Scientist: The target is the NIF system FeS cluster assembly NifU C-terminal domain-containing protein from the Parcubacteria group.

Target sequence: MQKNKSTNKNIIDQIKKEIDKLRPFIQEDGGDVEFVSFDKKTGTVEVELMGHCVGCPLSTITLKQGLEKNLQQAVPEVKEVIAI

Starting minibinder: SVSAEIREDHIVFYDEDTGEEYRVYLEDDGSLRVEYNGRTVRLSAEDSIVRDMYALLQEIMENNPPGSEMPPGIALILHMVLRRRVMAALARQ

A model of the two together, with the target as the first chain:
Amino acid sequence: MQKNKSTNKNIIDQIKKEIDKLRPFIQEDGGDVEFVSFDKKTGTVEVELMGHCVGCPLSTITLKQGLEKNLQQAVPEVKEVIAI
Amino acid sequence: SVSAEIREDHIVFYDEDTGEEYRVYLEDDGSLRVEYNGRTVRLSAEDSIVRDMYALLQEIMENNPPGSEMPPGIALILHMVLRRRVMAALARQ
């Protein structure tokens, strides 16, 4: 039985865990991703997409959409992801 | 675009633009066995990205019933890494 997430710290920890699952693949492509913030009121996660993406085949839009879909499924409090 | 379907014992990546399929099986030794275009390629667990992909695919299969589709962004990311490794392995054959 999965416990409900009732604190902001617990939600942020889960978000970071889910992002970390994908980081090795993003890094293999020459980029990186870092968690910036989570706004509990709006359900908005901010991430920074980083790295020297010379020859990177993934678009910022595609990566943001993939992260968003994954987080929405895994962390019910997440409603959207924005890249800064 | 790429889609990926979860099966009972493997994952199928389908490239909608080319019609190519990659069938990925998780082997007991931590390697990935990939069936592509009538050929079979083994991606060794000596490669850290292969171990990372194995772990993620295992988690996805454990949490999603057969017939489910992988989230498209994840499928795109994994397909890119998978394809690069498969093509490199085929070039060595």
């Amino acid at each position: 039985m999965q416990k409900n997430k009732s604190t902001n710290k617990n939600i942020i920890d889960q978000i970071k865990k889910e992002i970390d699952k994908l980081r090795p693949f993003i890094q293999e492509d020459g980029g990186d991703v870092e968690f910036v913030s989570f706004d509990k009121k709006t359900g908005t996660v901010e991430v920074e997409l980083m790295g020297h993406c010379v020859g990177c085949p993934l678009s910022t839009i595609t990566l943001k959409q993939g992260l968003e879909k994954n987080l929405q499924q895994a962390v019910p409090e997440v409603k959207e992801v924005i890249a800064i | 675009s790429v889609s990926a379907e979860i099966r009972e014992d493997h994952i199928v990546f389908y490239d909608e633009d080319t019609g190519e399929e990659y069938r990925v099986y998780l082997e007991d030794d931590g390697s990935l066995r990939v069936e592509y275009n009538g050929r079979t390629v083994r991606l060794s667990a000596e490669d850290s990205i292969v171990r990372d992909m194995y772990a993620l695919l295992q988690e996805i299969m454990e949490n999603n019933p057969p017939g489910s589709e992988m989230p498209p962004g994840i499928a795109l990311i994994l397909h890119m890494v998978l394809r690069r490794r498969v093509m490199a392995a085929l070039a060595r054959q």

All structures and binding outcomes here are computational estimates, and none has been measured.

The first trial changes the binder's aspartate 52 to isoleucine in helix 1 and isoleucine 77 to phenylalanine in helix 2. What happens?

Colleague: Computed binding goes down. Originally, Asp52 lies against target Pro24 and Phe25, and Ile77 against target Leu58. The variant cannot be placed reliably, so neither mutation can be singled out.

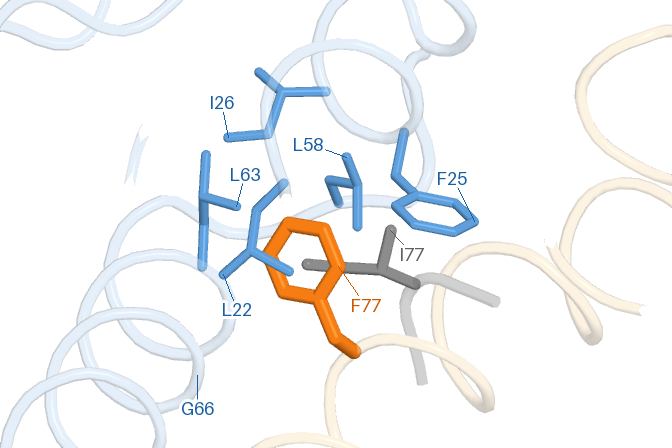
Isoleucine 77 to phenylalanine near target Phe25, Ile26 and Leu58, with the old side chain gray, the new one orange and target residues blue. Only one of the repeated predictions is pictured each time, with dashes for its possible hydrogen bonds; the text counts only contacts that most of the models share.

Scientist: What about isoleucine 77 to glycine alone?

Colleague: It is predicted to bind more weakly. The pose is uncertain, but glycine removes the side chain that meets target Leu58 and may also loosen the helix.

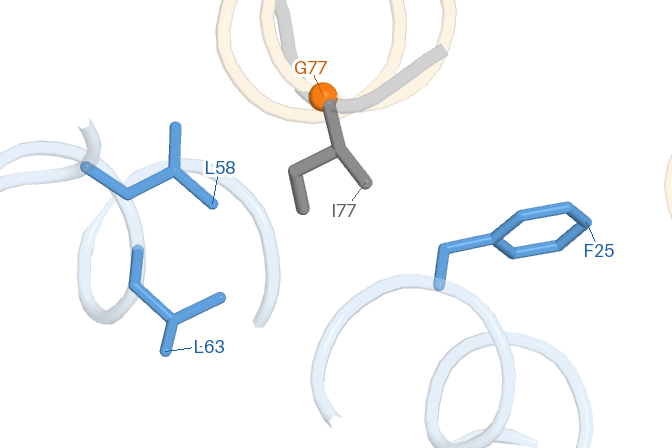
Isoleucine 77 to glycine, overlaid on the parent's pose beside target Phe25, Leu58 and Leu63.

Scientist: And proline 71 to serine in a loop, with glycine 73 to leucine in helix 2?

Colleague: This design is predicted to bind far more tightly and becomes the parent sequence. Pro71 only grazes target Gln73, whereas Ser71 hydrogen-bonds to target Asn70. Gly73 just brushes target Gly66, whereas Leu73 nestles among target Leu22, Leu63, Gly66 and Leu67. Binder Ile77 also gains target Ile26, while binder Leu76 loses its packing against target Thr62. Covering a hydrophobic patch and adding a hydrogen bond could both contribute.

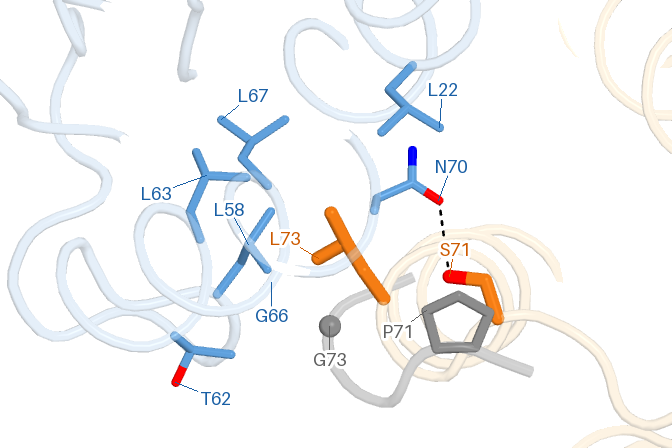
Glycine 73 to leucine and proline 71 to serine, with target Leu22, Leu63, Gly66, Leu67 and Asn70.

Scientist: How does leucine 78 to phenylalanine in helix 2 fare?

Colleague: Computed binding goes down sharply. Both side chains touch target Phe25, but binder Val81 now loses that ring and binder Ile77 loses target Ile26. The extra bulk probably disturbs neighboring packing.

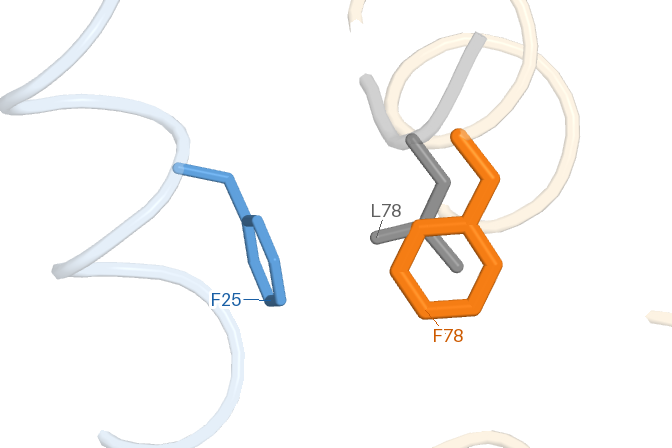
Leucine 78 to phenylalanine beside target Phe25.

Scientist: And leucine 78 to valine?

Colleague: It is far inferior by the score. Valine no longer holds target Phe25, and binder Ile49 and Asp52 lose target Pro24, although binder Ile74 gains target Asn70. Leucine seems to offer enough reach without crowding.

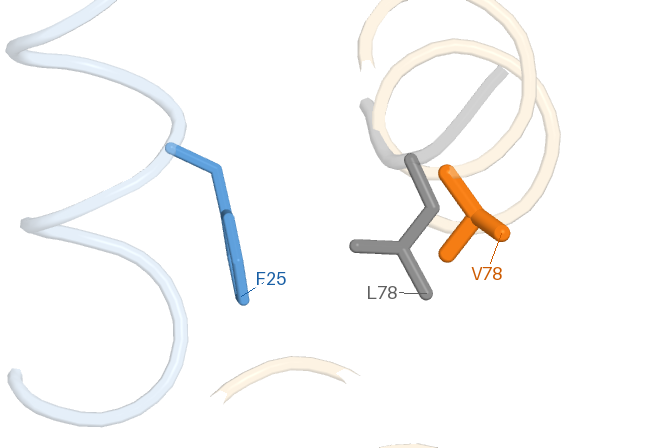
Leucine 78 to valine beside target Phe25.

Scientist: What does arginine 85 to glutamate do, further along that helix?

Colleague: It is predicted to impair binding greatly. Arg85 forms a salt bridge with target Glu28. No dependable pose emerges for the variant, but replacing that pair with two negative charges plausibly causes repulsion.

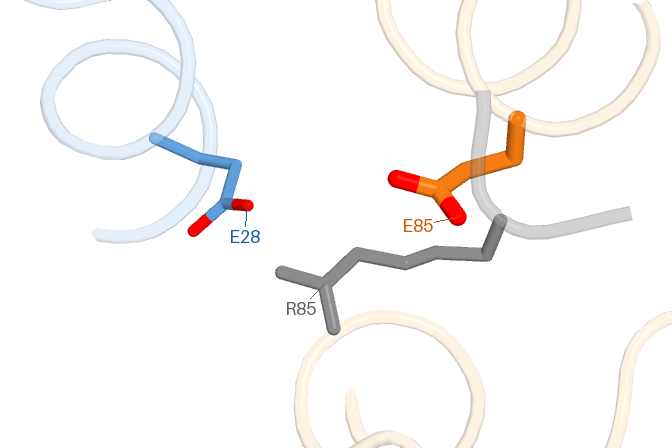
Arginine 85 to glutamate near target Glu28.

Scientist: How about serine 48 to lysine in a loop, with aspartate 52 to proline?

Colleague: Computed binding goes up, and both mutations enter the parent sequence. Neither residue at 48 touches the target consistently, and Pro52 meets target Pro24 and Phe25 just as Asp52 does. The contacts leave this gain unexplained.

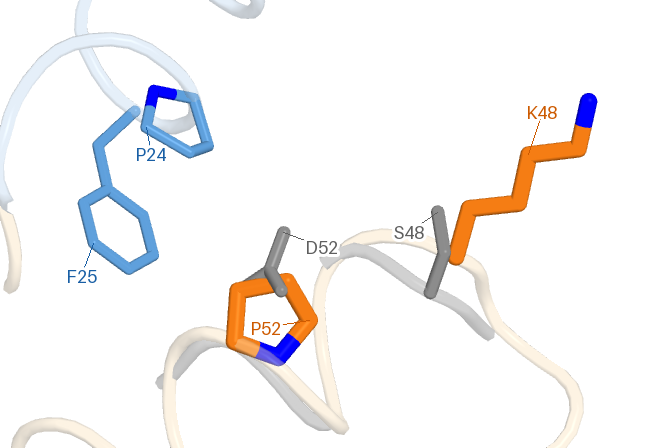
Aspartate 52 to proline and serine 48 to lysine, with target Pro24 and Phe25.

Scientist: In helix 1, what follows from leucine 56 to aspartate and glutamate 59 to tyrosine?

Colleague: The variant is predicted to bind much more weakly. In the parent, Leu56 rests against target Lys21 and Phe25, and Glu59 forms a salt bridge with that lysine. The new arrangement is unresolved, but a charge beside the ring and a missing salt bridge could each be costly.

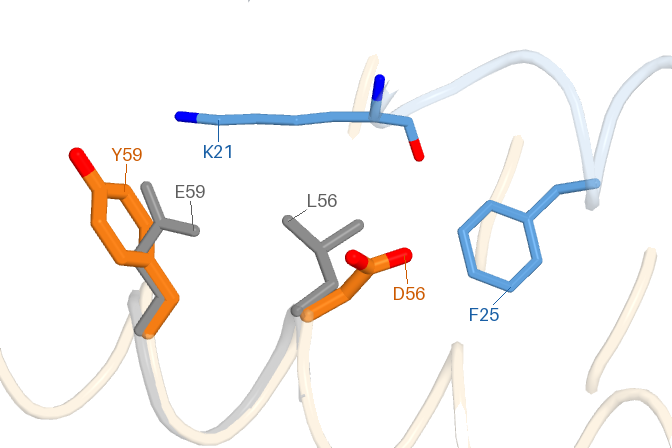
Leucine 56 to aspartate and glutamate 59 to tyrosine, overlaid on the parent's pose near target Lys21 and Phe25.

Scientist: And leucine 76 to tyrosine with arginine 84 to tyrosine, in helix 2?

Colleague: That pair is far inferior by the score. Leu76 only skims target Leu58 and Thr62, but Arg84 hydrogen-bonds to the backbone of target Glu28 and pairs with target Asp29. Losing its charge may matter, though there is no trustworthy pose to check.

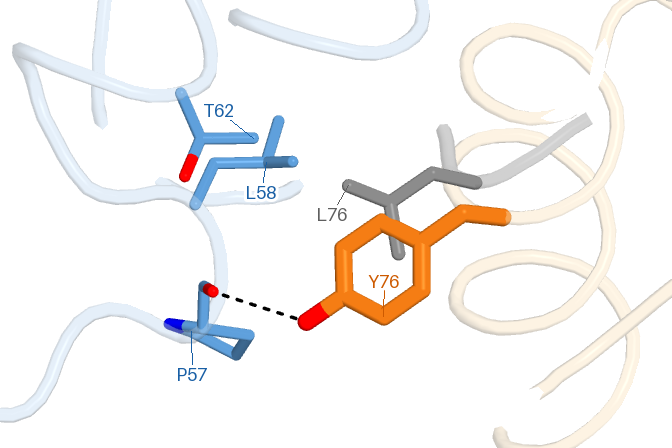
Leucine 76 to tyrosine near target Pro57, Leu58 and Thr62.

Scientist: What of isoleucine 49 to tyrosine in helix 1, with isoleucine 74 to leucine in helix 2?

Colleague: Computed binding drops steeply. Ile49 sits against target Pro24, Phe25 and Glu28, and Ile74 against target Leu22. Either new shape might fit poorly, but the variant's placement is uncertain.

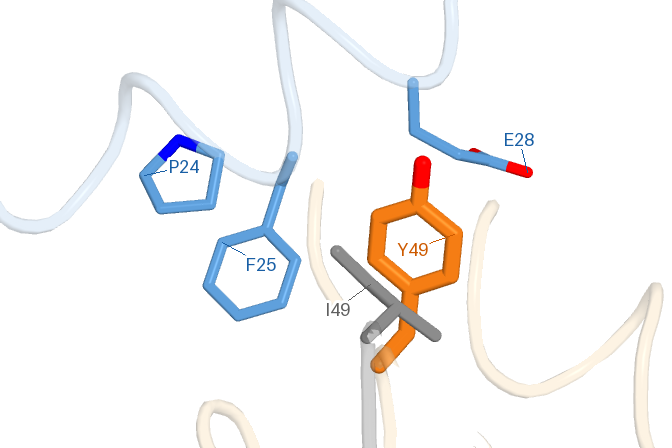
Isoleucine 49 to tyrosine near target Pro24, Phe25 and Glu28.

Scientist: Suppose isoleucine 49 to tyrosine comes with leucine 78 to phenylalanine?

Colleague: This is predicted to impair binding severely. Both original residues touch target Phe25, and the new contacts cannot be assigned. Phe78 is already unfavorable alone, so this trial says little about Tyr49.

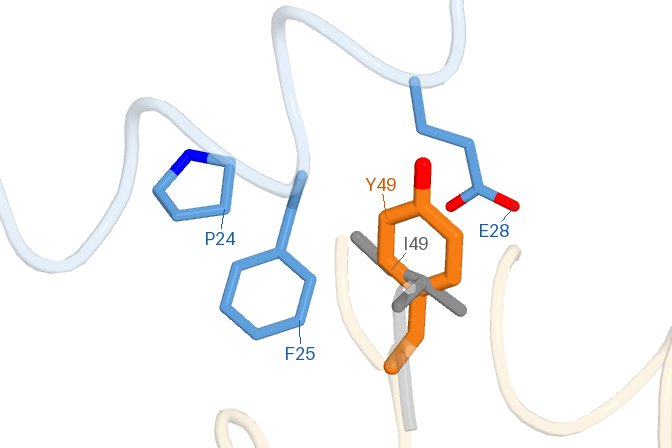
Isoleucine 49 to tyrosine, with target Pro24, Phe25 and Glu28.

Scientist: How do proline 52 to glutamate and leucine 73 to tyrosine compare with the parent sequence?

Colleague: They are far inferior by the score. Pro52 meets target Pro24 and Phe25, while Leu73 covers target Leu63, Gly66 and Leu67. The model settles on no clear pose, but these nonpolar surfaces may be a poor match for glutamate or a bulky phenol.

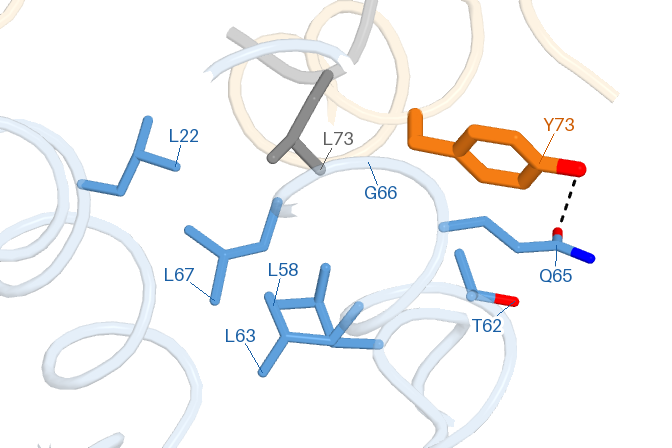
Leucine 73 to tyrosine near target Leu63, Gly66 and Leu67.

Scientist: And methionine 53 to tryptophan in helix 1, with arginine 84 to asparagine?

Colleague: Computed binding falls a long way. Met53 touches target Phe25, and Arg84 engages target Glu28 and Asp29. Tryptophan may crowd the ring, and neutral asparagine cannot keep the salt bridge. Without a reliable pose, the cause stays open.

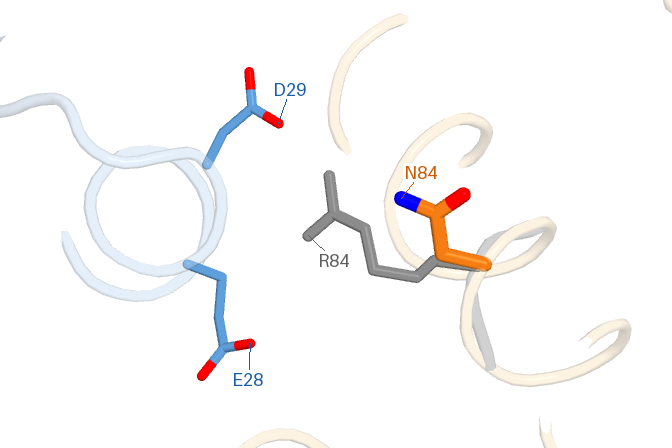
Arginine 84 to asparagine, overlaid on the parent's pose near target Glu28 and Asp29.

Scientist: What happens with leucine 73 to tryptophan and arginine 85 to tyrosine?

Colleague: The design is predicted to bind more weakly. Trp73 keeps leucine's contacts and adds target Leu22 and Thr62, while Tyr85 trades the salt bridge to target Glu28 for a hydrogen bond and packing. Binder Ser71 loses its hydrogen bond to target Asn70, and binder Ile77 loses target Ile26. Those losses may outweigh the wider coverage.

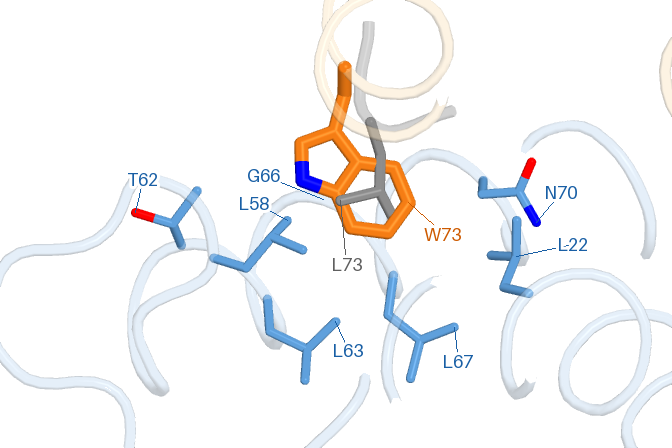
Leucine 73 to tryptophan among target Leu22, Thr62, Leu63, Gly66 and Leu67.

Scientist: What about isoleucine 74 to threonine?

Colleague: It is predicted to improve binding and joins the parent sequence. Threonine keeps isoleucine's contact with target Leu22 and adds a hydrogen bond to target Asn70. Binder Leu73 and Ile77 also pick up target Leu22. A small side chain bearing both a methyl and a hydroxyl seems to suit this partly polar spot.

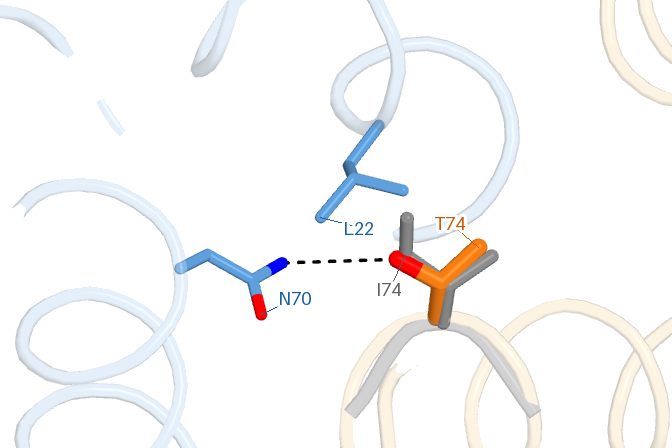
Isoleucine 74 to threonine beside target Leu22 and Asn70.

Scientist: And threonine 74 to arginine with leucine 76 to valine?

Colleague: Computed binding goes down heavily. Thr74 engages target Leu22 and Asn70, and Leu76 touches target Pro57. Arginine may be too long or valine too short, though the complex is too uncertain to tell.

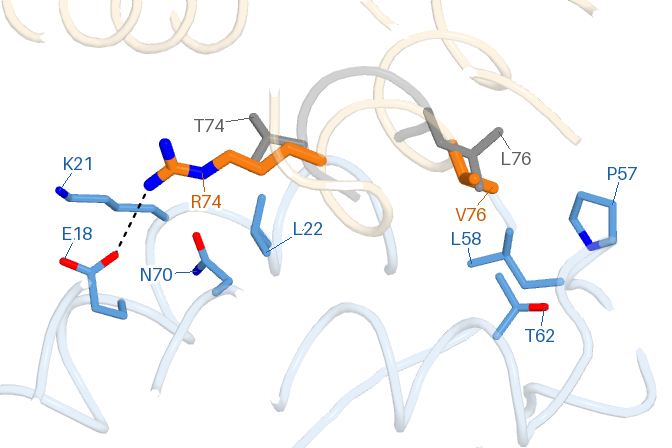
Threonine 74 to arginine and leucine 76 to valine, near target Leu22, Pro57 and Asn70.

Scientist: How about isoleucine 49 to valine with proline 52 to valine?

Colleague: The pair is predicted to bind far more weakly. Val49 keeps target Phe25 but loses Pro24 and Glu28. Val52 touches target Pro24 as well as Phe25, proline's only partner in this parent, and binder Arg84 gains a salt bridge to target Glu28. Shorter reach at 49 or lost rigidity at 52 could be responsible.

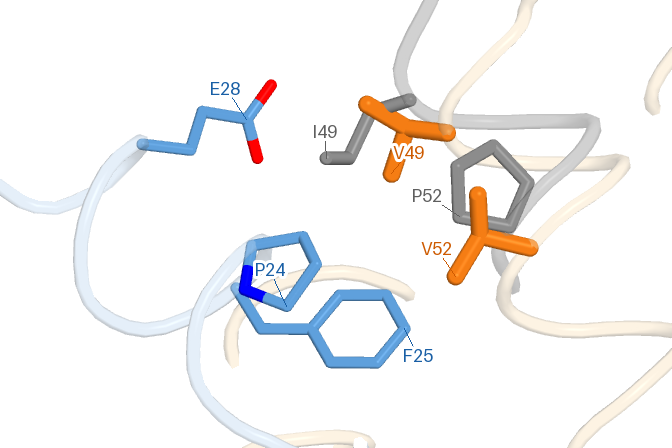
Isoleucine 49 to valine and proline 52 to valine, near target Pro24, Phe25 and Glu28.

Scientist: Which design is best overall?

Colleague: The one carrying Lys48, Pro52, Ser71, Leu73 and Thr74. Its interface is confidently modelled, and it is predicted to bind far more tightly than the start.

Final sequence: SVSAEIREDHIVFYDEDTGEEYRVYLEDDGSLRVEYNGRTVRLSAEDKIVRPMYALLQEIMENNPPGSEMSPLTALILHMVLRRRVMAALARQ

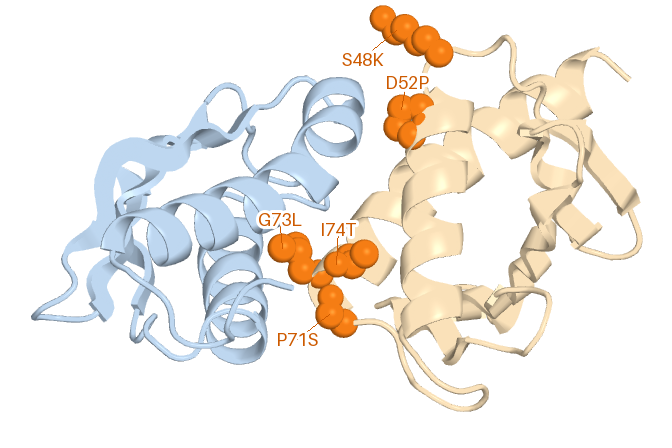
The final complex, with the target pale blue, the binder pale orange and the side chains that differ from the start as orange spheres.

Scientist: What does this target want from a binder?

Colleague: The predictions favor nonpolar side chains around target Phe25, supplied by binder Ile49, Pro52, Met53, Leu56, Ile77, Leu78 and Val81. They also favor binder Leu73 on the patch around target Leu63 and Leu67, together with small hydroxyl groups at binder 71 and 74 facing target Asn70. Complementary charges complete the interface, with binder Glu59, Arg84 and Arg85 meeting target Lys21, Asp29 and Glu28, respectively.

Single mutations in the binder argue against glycine at 77, phenylalanine or valine at 78, and charge reversal at 85. Every trial that adds an aromatic ring also lowers computed binding, although most involve two mutations, so that warning is less specific.